# Designing an antibody against a PqqD family chaperone

A tyrosine on a strand, part aromatic ring and part polar hydroxyl, is the landmark of the site explored here. It belongs to our target, a PqqD family peptide modification chaperone from Lactobacillales.

The target sequence, possibly one domain of the protein: MNLKIYVKDINVRVRKFRDDYYLLANGKTYLLNYLGAVVLKYINTDIDIKDLVFKIKSVFSEQSEETIESDIQAFITFLLDEEVIIEDE

The starting binder, an antibody Fv: VH: QVQLVQSGAEVKKPGASVKVSCKASGYTFTDYDINWMRQAPGQGLEWMGWIDAEDGDTTYADKFQGRVTFTLDTSISTAYMELSRLRSDDTAVYYCARDNRYSLSALDYWGQGTLVTVSS VL: DVVMTQSPLSLPVTLGQPASISCRSSQSYFQPFFMVVLHWYLQKPGQSPQLLIYLVSNRASGVPDRFSGSGSGTDFTLKISRVEAEDVGVYYCMQGFGGPFTFGQGTKLEIK

Backbone model:
């Protein structure tokens, strides 16, 4: 799966304040951890999910690549369900 | 020292409105959001909503939408909560508390509370 | 809205003994890329609530290290390793994931 197929909705903003990252979308506010901000940054870029898993594993070596990939897929599903991102044809 | 000092107790009749003030000191007022909670006698805490102290943007809990209004006077570092069309079950202690505008981290300082009694 | 369910609602404890308070959410916070916005407050008799633990496991300034928080998913726990007389009051968990903040119903801790 390549993340270039997903696009952030027009009402979505990601803001940094000190060391925290905020996702502001559709009247809701979510507090992202660093890795959540990283994954969201790569939305709509030419990166395959397995390459993103590799980047994330270099920071969090305690998790398996399978766990990290599953977590990224669940996060993307959540973002789609909340209409934070949409699939671009 | 961070302090939030609230206005005094109020007694109201059903159908009236009440406006509670929350004066902040000891920090830069516009760096933190103000949250409002209430606690009915012998009951737990209930979140009513919050106001962004920098731009005045508000979020109200669904239960209070249409009856509550949060406002600010930044020149005196004061937040206000106005609750309209009061009912007897609005009798509670009302609290303001500080939160970081962007972190949603925690309500680290609370006002002393304002008892609002609604009785016929 | 996310419902937070605390147990027990009443917790009598012998001075110097450990105590544990449970908080369960109606929705999972398993999303590994979000911070888990789960806080604990203590309301001592006649006082305003005070922050004890923020973001699951971080002690607020001035909170003794006998207080600890843990949990993930739907299940969160506040522990007191040795209860002191000053720990009497009502303990509340609070959550703020993606929507309105909601409190648990409170756990009244008493010395028996």
């Amino acid at each position: 799966m390549n993340l270039k197929i997903y696009v952030k909705d027009i009402n979505v903003r990601v803001r940094k304040f000190r060391d925290d990252y905020y996702l502001l979308a559709n009247g809701k506010t979510y507090l992202l951890n660093y890795l959540g901000a990283v994954v969201l940054k790569y939305i709509n870029t030419d990166i395959d999910i397995k390459d993103l898993v590799f980047k994330i594993k270099s920071v969090f070596s305690e998790q398996s690549e399978e766990t990290i990939e599953s977590d990224i897929q669940a996060f993307i599903t959540f973002l789609l369900d909340e209409e934070v991102i949409i699939e671009d044809e | 020292q961070v302090q939030l000092v609230q206005s005094g107790a109020e007694v109201k009749k059903p159908g009236a409105s009440v406006k509670v003030s929350c004066k902040a000191s000891g920090y830069t007022f516009t760096d933190y959001d103000i949250n409002w909670m209430r606690q009915a006698p012998g009951q737990g805490l209930e979140w009513m909503g919050w106001i962004d102290a920098e731009d005045g943007d508000t979020t109200y809990a669904d239960k209070f939408q249409g009856r509550v209004t949060f406002t600010l006077d930044t020149s005196i570092s004061t937040a206000y909560m106005e609750l309209s069309r009061l009912r007897s079950d609005d009798t509670a202690v009302y609290y303001c508390a500080r939160d970081n505008r962007y972190s949603l981290s925690a309500l680290d300082y609370w006002g002393q509370g304002t008892l609002v009694t609604v009785s016929s | 809205d996310v419902v937070m369910t605390q147990s027990p609602l009443s917790l009598p404890v012998t001075l110097g003994q450990p105590a544990s308070i449970s908080c369960r959410s109606s929705q999972s916070y398993f999303q590994p890329f979000f911070m888990v916005v789960l806080h604990w407050y203590l309301q001592k008799p006649g006082q305003s609530p005070q922050l004890l633990i923020y973001l699951v496991s971080n002690r607020a300034s001035g909170v003794p290290d006998r207080f600890s928080g843990s949990g993930s998913g739907t299940d969160f726990t506040l522990k007191i390793s040795r209860v002191e007389a000053e720990d009497v009051g009502v303990y509340y968990c609070m959550q703020g994931f993606g929507g309105p903040f909601t409190f648990g119903q409170g756990t009244k801790l008493e010395i028996k």

Every structure and binding change described here is a model's prediction rather than an experimental observation. Each mutant is built on the best design so far, the incumbent, and compared with it. Binder residues are marked VH or VL, and numbering runs sequentially along each chain.

## Mutant 1

Say we engineer S to P at position 103 of VH, with F to L at position 30 and F to P at position 34 of VL. The starting design has no reliable pose, so its contacts are unknown. Gain, loss, or no real change in binding?

Result: A predicted loss. The pose stays uncertain, leaving no contacts to explain it.

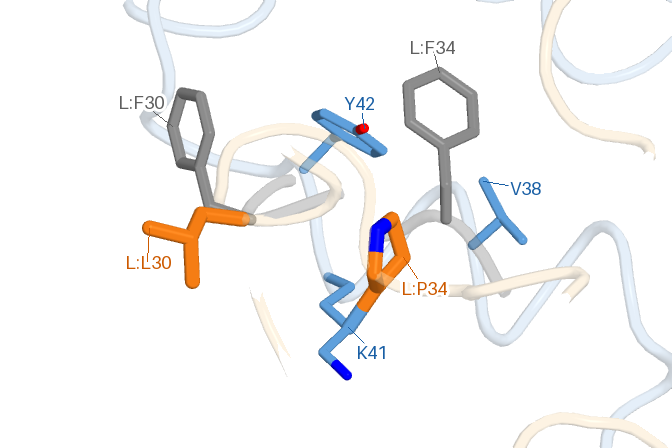
VL L30 and P34 near target V38, K41 and Y42, with the old binder overlaid on the new pose (old side chains gray, new orange, target blue). Throughout, dashed lines are the polar contacts of just the one model drawn; the discussion ignores those that don't recur across predictions.

## Mutant 2

Would Y to F at position 102 and L to F at position 104 of VH, both without known contacts, let a mutant outcompete the incumbent?

Result: No, it is predicted to lose. The two CDR-H3 phenylalanines bring no dependable pose, so the cause is unclear.

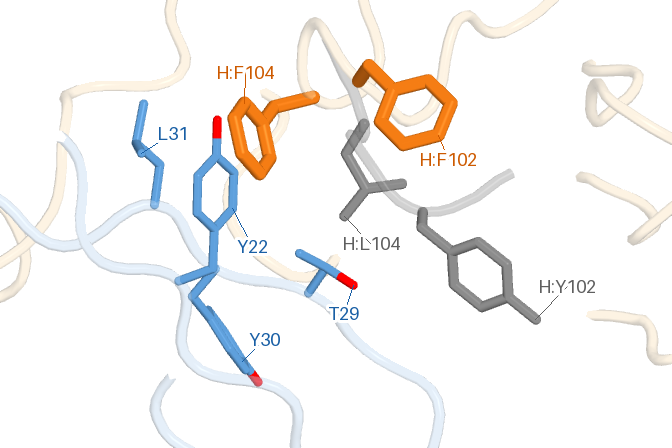
VH F102 and F104 near target Y22, Y30 and L31, with the old binder overlaid on the new pose.

## Mutant 3

Still without contacts to guide you, judge Y to W at position 102 and S to F at position 103 of VH, with F to M at position 33 of VL. Does binding drop?

Result: Yes, predicted binding drops. This mutant cannot be placed reliably either, so no structural reason emerges.

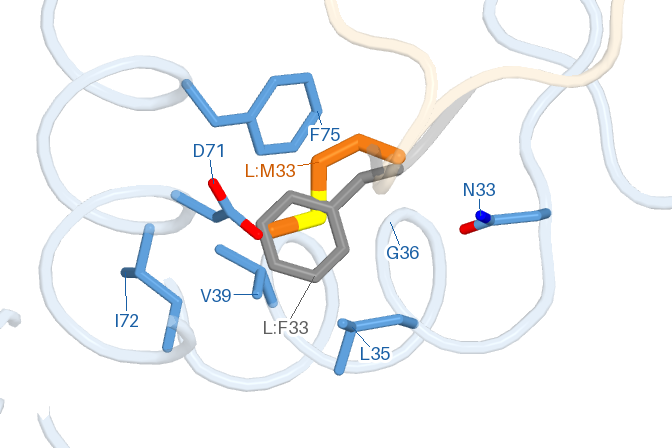
VL F to M at position 33, among target L35, V39, I72 and F75.

## Mutant 4

Suppose we introduce Y to I at position 102 of VH and M to E at position 35 of VL, neither with an established partner. Gain, loss, or no real change?

Result: No real change is predicted, and the starting design stays. A pose does emerge: VH I102 rests against target R18 and D20, while VL E35 touches target L31 and N33, its backbone hydrogen-bonding to that of L31. A clearer pose need not mean stronger predicted binding.

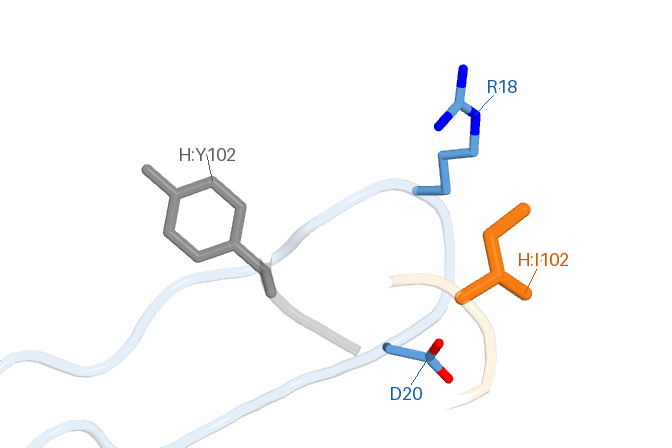
VH Y to I at position 102 near target R18 and D20, with the old binder overlaid on the new pose.

## Mutant 5

Take P to K at position 32 and P to R at position 100 of VL, replacing prolines whose contacts are unknown. Would this mutant outcompete the incumbent?

Result: Yes, it is predicted to, and both mutations carry forward. VL K32, in CDR-L1, forms a salt bridge with target D71 on a helix and hydrogen-bonds through its backbone to target N33. VL R100 finds no lasting partner. The charge pair plausibly anchors the loop, though removing either proline could also help by freeing the backbone.

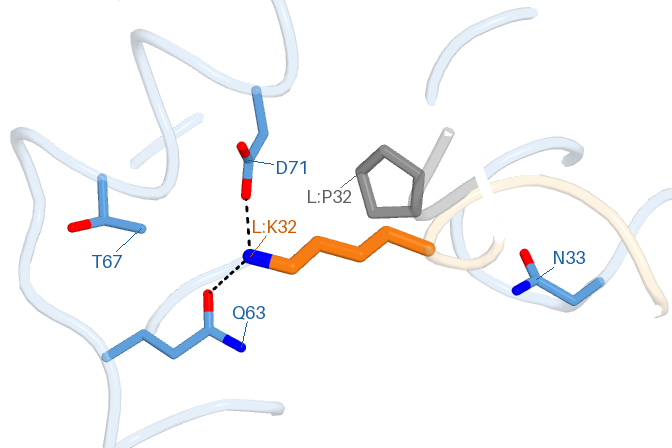
VL P to K at position 32, with target N33, Q63, T67 and D71.

## Mutant 6

Judge F to G at position 30 and G to L at position 98 of VL. In the incumbent, VL F30 leans on target A74 and F78, and VL G98 grazes target K28, T29 and Y30. Does binding drop?

Result: Yes, predicted binding drops steeply, and the pose becomes unreliable. Glycine may give up useful hydrophobic contact at position 30, while leucine at 98 may crowd the target strand.

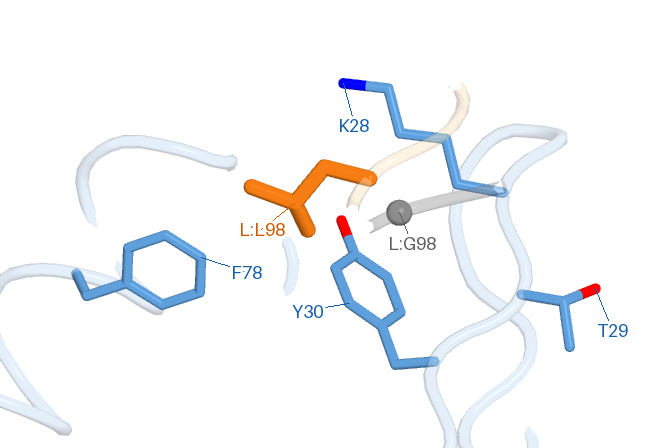
VL G to L at position 98, with target K28, T29, Y30 and F78.

## Mutant 7

Say we make L to T at position 104 of VH, with F to Y at position 34 and G to N at position 98 of VL. VH L104 lies along target T29, Y30 and L31; VL F34 nestles among target Y30, L32, F75 and F78; VL G98 skims the strand. Gain, loss, or no real change?

Result: A predicted loss, with no trustworthy pose. All three add polar groups near a largely hydrophobic surface, where burying them may be costly.

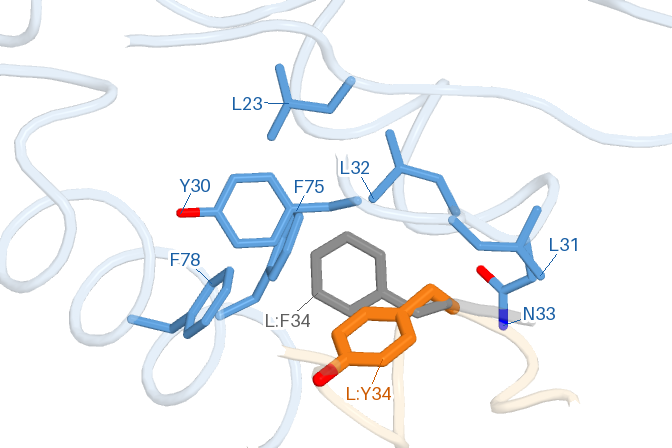
VL F to Y at position 34, among target Y30, L32, F75 and F78.

## Mutant 8

Consider F to I at position 33, F to S at position 34 and G to S at position 98 of VL. VL F33 sits against target L35, G36, V39, D71, I72 and F75, its backbone bonded to that of target N33. VL F34 occupies the neighboring aromatic patch, and VL G98 brushes the strand. Would this mutant beat the incumbent?

Result: No, it is predicted to lose badly, and its placement is uncertain. Smaller side chains probably cannot fill the space both rings leave.

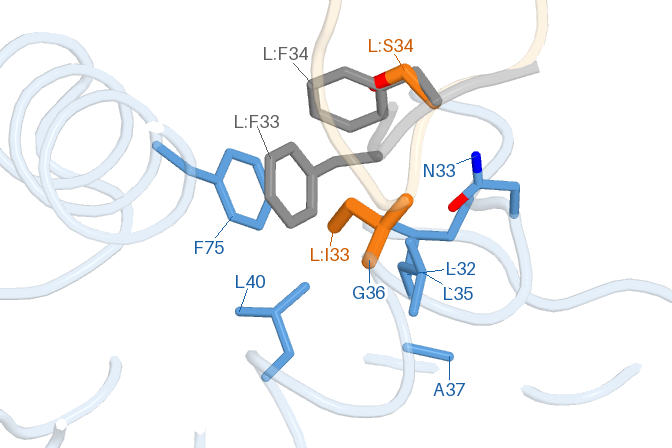
VL I33 and S34 near target L32, L35 and F75, with the mutant overlaid on the earlier pose.

## Mutant 9

Judge Y to M at position 102 and L to S at position 104 of VH, with K to N at position 32 of VL. The old residues meet, respectively, target F17 and Y22, the strand around target Y30, and target D71 and N33. Does binding drop?

Result: Yes, sharply in the model, which settles on no pose. Asparagine cannot supply the salt bridge, and CDR-H3 probably loses packing too, so the blame may be shared.

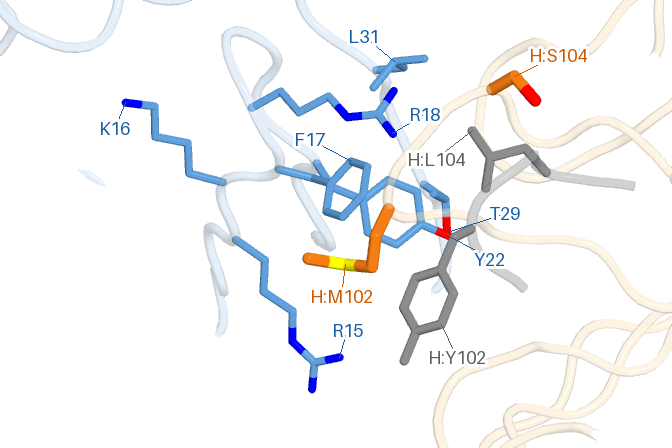
VH M102 and S104, with target F17, Y22, T29 and L31.

## Mutant 10

Suppose we engineer T to L at position 59 and L to H at position 104 of VH, with F to V at position 97 of VL. VH T59 just reaches target G27, VH L104 covers target T29 through L31, and VL F97 meets target Y30 and F78. Gain, loss, or no real change?

Result: A computed loss, without a dependable pose. Polar histidine and small valine may both cover the area around target Y30 less well.

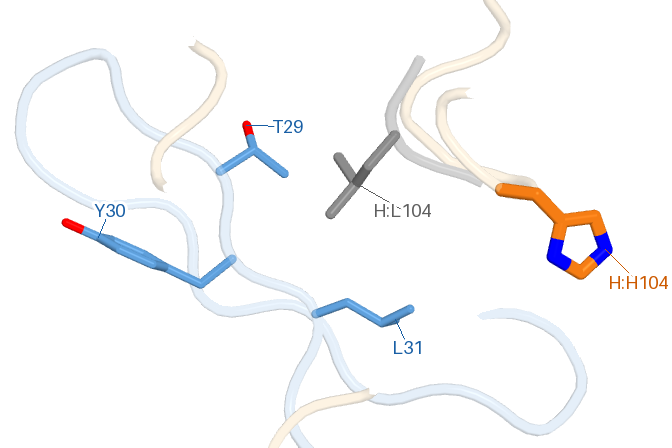
VH L to H at position 104 near target T29, Y30 and L31, with the mutant overlaid on the earlier pose.

## Mutant 11

Take F to L at position 30, Q to E at position 31 and M to Q at position 35 of VL. VL F30 touches target A74 and F78, and the VL Q31 backbone bonds to target N33. VL M35 lies against target L31 and N33, pairing backbones with L31. Would this mutant outcompete the incumbent?

Result: Yes, by a wide predicted margin, and all three mutations carry forward. VL L30 still reaches target F78, and VL E31 keeps the backbone bond. VL Q35 retains methionine's contacts and adds hydrogen bonds to target D20 and the backbone of target L32. An amide plausibly suits this polar spot, though its contribution is not isolated.

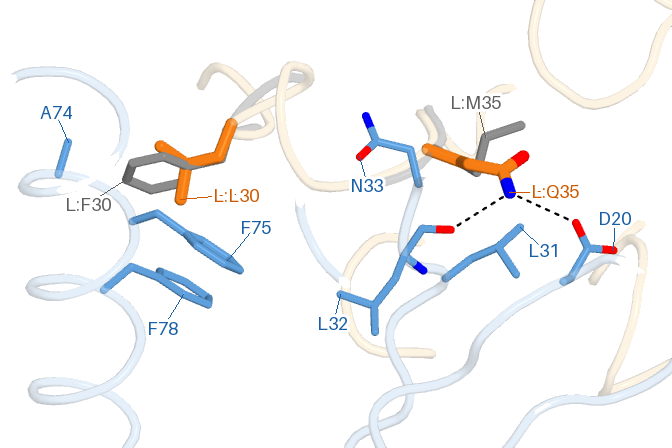
VL Q35 and L30, with target D20, L31, L32 and F78.

## Mutant 12

Judge S to Y at position 103 of VH and V to D at position 37 of VL. The VH S103 backbone hydrogen-bonds to target Y22, and VL V37 lightly touches target L31. Does binding drop?

Result: Yes, predicted binding falls a long way. Neither new residue keeps a stable contact. Tyrosine's bulk may displace the loop, and aspartate is likely a poor neighbor for leucine.

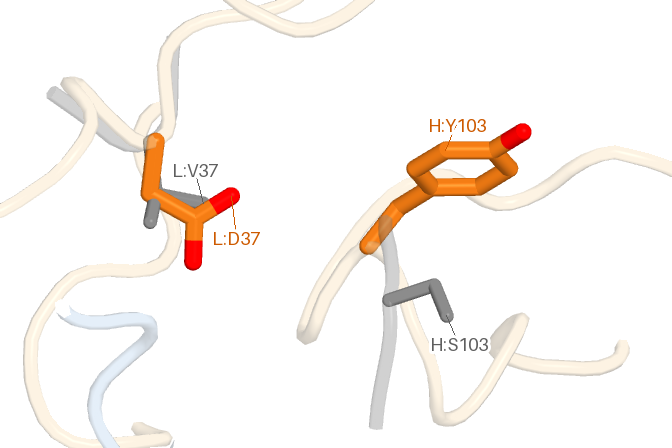
VH Y103 and VL D37, with the old binder overlaid on the new pose and no target residue near enough to draw.

## Mutant 13

Say we make Y to F at position 102 of VH and F to S at position 33 of VL. VH Y102 rests on target F17 and Y22, its backbone bonding to the latter, while VL F33 lies against the target helices. Gain, loss, or no real change?

Result: A large predicted loss, and the pose is no longer credible. Serine probably leaves the hydrophobic helical patch uncovered, though the missing tyrosine hydroxyl could also matter.

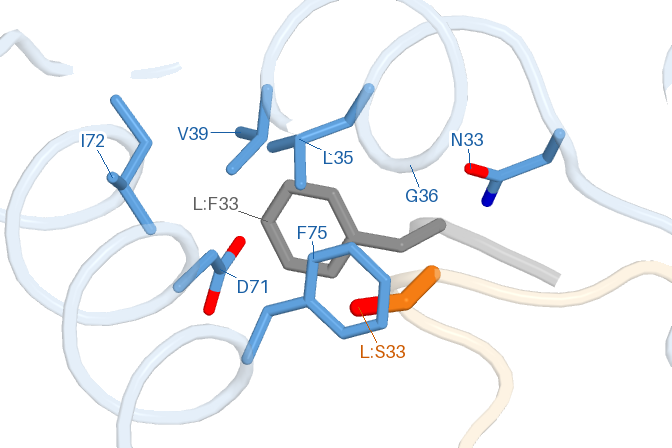
VL F to S at position 33, among target L35, V39, I72 and F75.

## Mutant 14

Now pair Y to F at position 102 of VH with F to T at position 34 of VL. The first old ring meets target F17 and Y22, the second target Y30, L32, F75 and F78. Would this mutant beat the incumbent?

Result: No, it is expected to fall far behind, with no secure pose. Threonine seems too small and polar for the aromatic patch, but again the VH mutation may contribute.

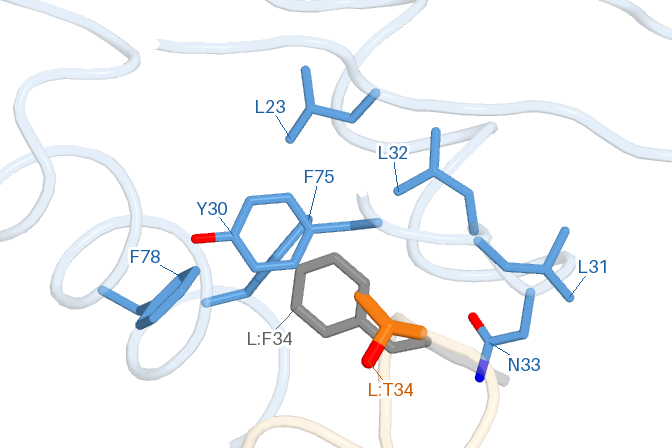
VL F to T at position 34, among target Y30, L32, F75 and F78.

## Mutant 15

Judge F to L at position 33 and F to I at position 34 of VL, whose rings cover adjoining patches that share target F75. Does binding drop?

Result: Yes, computed binding drops heavily, and the pose becomes doubtful. Both replacements are hydrophobic and nothing else changes, suggesting that at least one position needs a ring's size or flat shape.

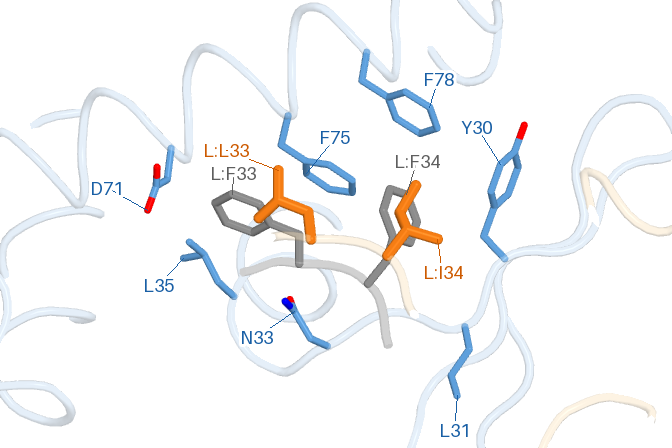
VL L33 and I34, with target Y30, L35, F75 and F78.

## Mutant 16

Suppose we introduce Y to W at position 102 of VH and Q to M at position 35 of VL. VH Y102 contacts target F17 and Y22, while VL Q35 hydrogen-bonds to target D20, L31 and L32. Gain, loss, or no real change?

Result: A predicted loss. VH W102 keeps its contacts and also reaches target L24, but VL M35 loses the bonds to target D20 and L32. Those bonds may outweigh the extra packing, consistent with mutant 11, although tryptophan could carry its own cost.

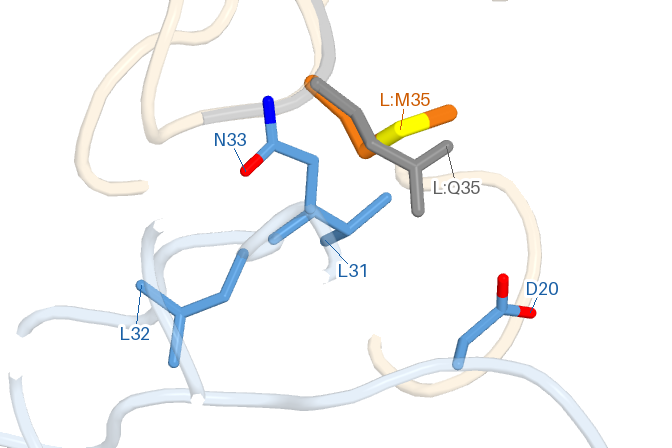
VL Q to M at position 35, with target D20, L31, L32 and N33.

## Mutant 17

Take N to R at position 100 and S to T at position 105 of VH, where neither old residue consistently touches the target. Would this mutant outcompete the incumbent?

Result: Yes, it is predicted to win by a large margin, and both mutations are kept. VH R100 lies against target F17, despite the like charge of nearby target R18, while VH T105 has no lasting contact. VH Y102 gains packing against target L24, and VH L104 against target T29. Arginine's long, flat-ended side chain may suit the aromatic ring, and either mutation may help seat CDR-H3.

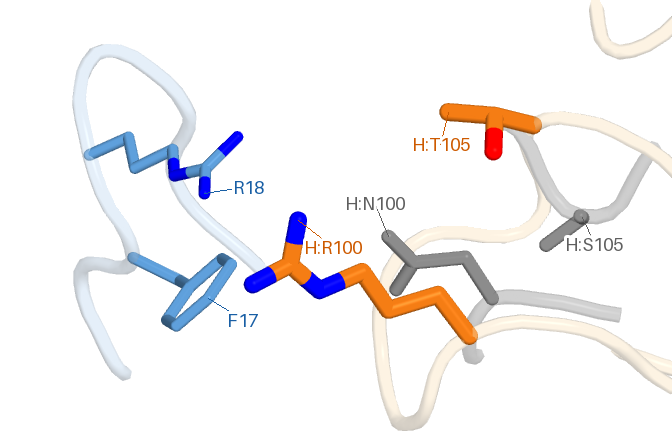
VH R100 and T105, with target F17 and R18.

## What this target wants

Mutant 17 is the best design overall, with far stronger predicted binding than the start. It combines its own mutations with those of mutants 5 and 11.

Its sequence: VH: QVQLVQSGAEVKKPGASVKVSCKASGYTFTDYDINWMRQAPGQGLEWMGWIDAEDGDTTYADKFQGRVTFTLDTSISTAYMELSRLRSDDTAVYYCARDRRYSLTALDYWGQGTLVTVSS VL: DVVMTQSPLSLPVTLGQPASISCRSSQSYLEKFFQVVLHWYLQKPGQSPQLLIYLVSNRASGVPDRFSGSGSGTDFTLKISRVEAEDVGVYYCMQGFGGRFTFGQGTKLEIK

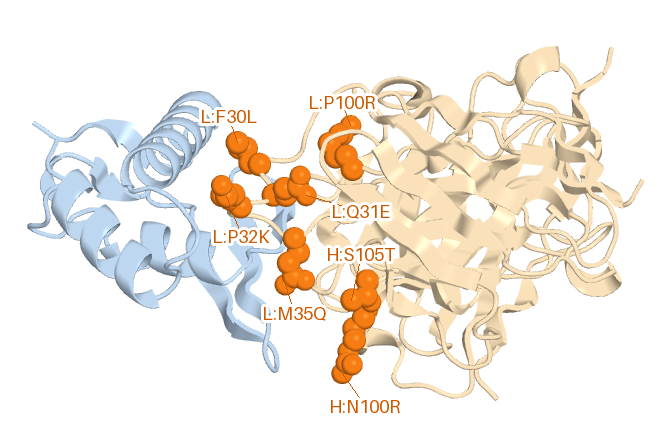
The whole final complex, target pale blue and binder pale orange, with side chains that differ from the start as orange spheres.

The predictions favor an interface centered on CDR-L1, with VL F33 against the target helices and VL F34 among target Y30, L32, F75 and F78. Matched polar groups flank these rings: a positive side chain at VL 32 for target D71, and an amide at VL 35 for target D20 and the L32 backbone. The loop's own backbone bonds to target L31 and N33.

Around this core, the predictions favor hydrophobic cover from VL L30 on target F78, VL F97 on target Y30 and F78, VL V37 on target L31, and VH L104 on target T29 and Y30. VH R100 and Y102 bring large, flat groups to target F17, Y22 and L24. VL G98 and G99 pair backbones with target T29, an approach that glycine's small size probably permits.

The predictions discourage shrinking the paired phenylalanines, even to other hydrophobic residues, putting polar groups at VH 104 or VL 37, and enlarging VL G98. Because every mutant combines mutations, each single-position preference remains an inference.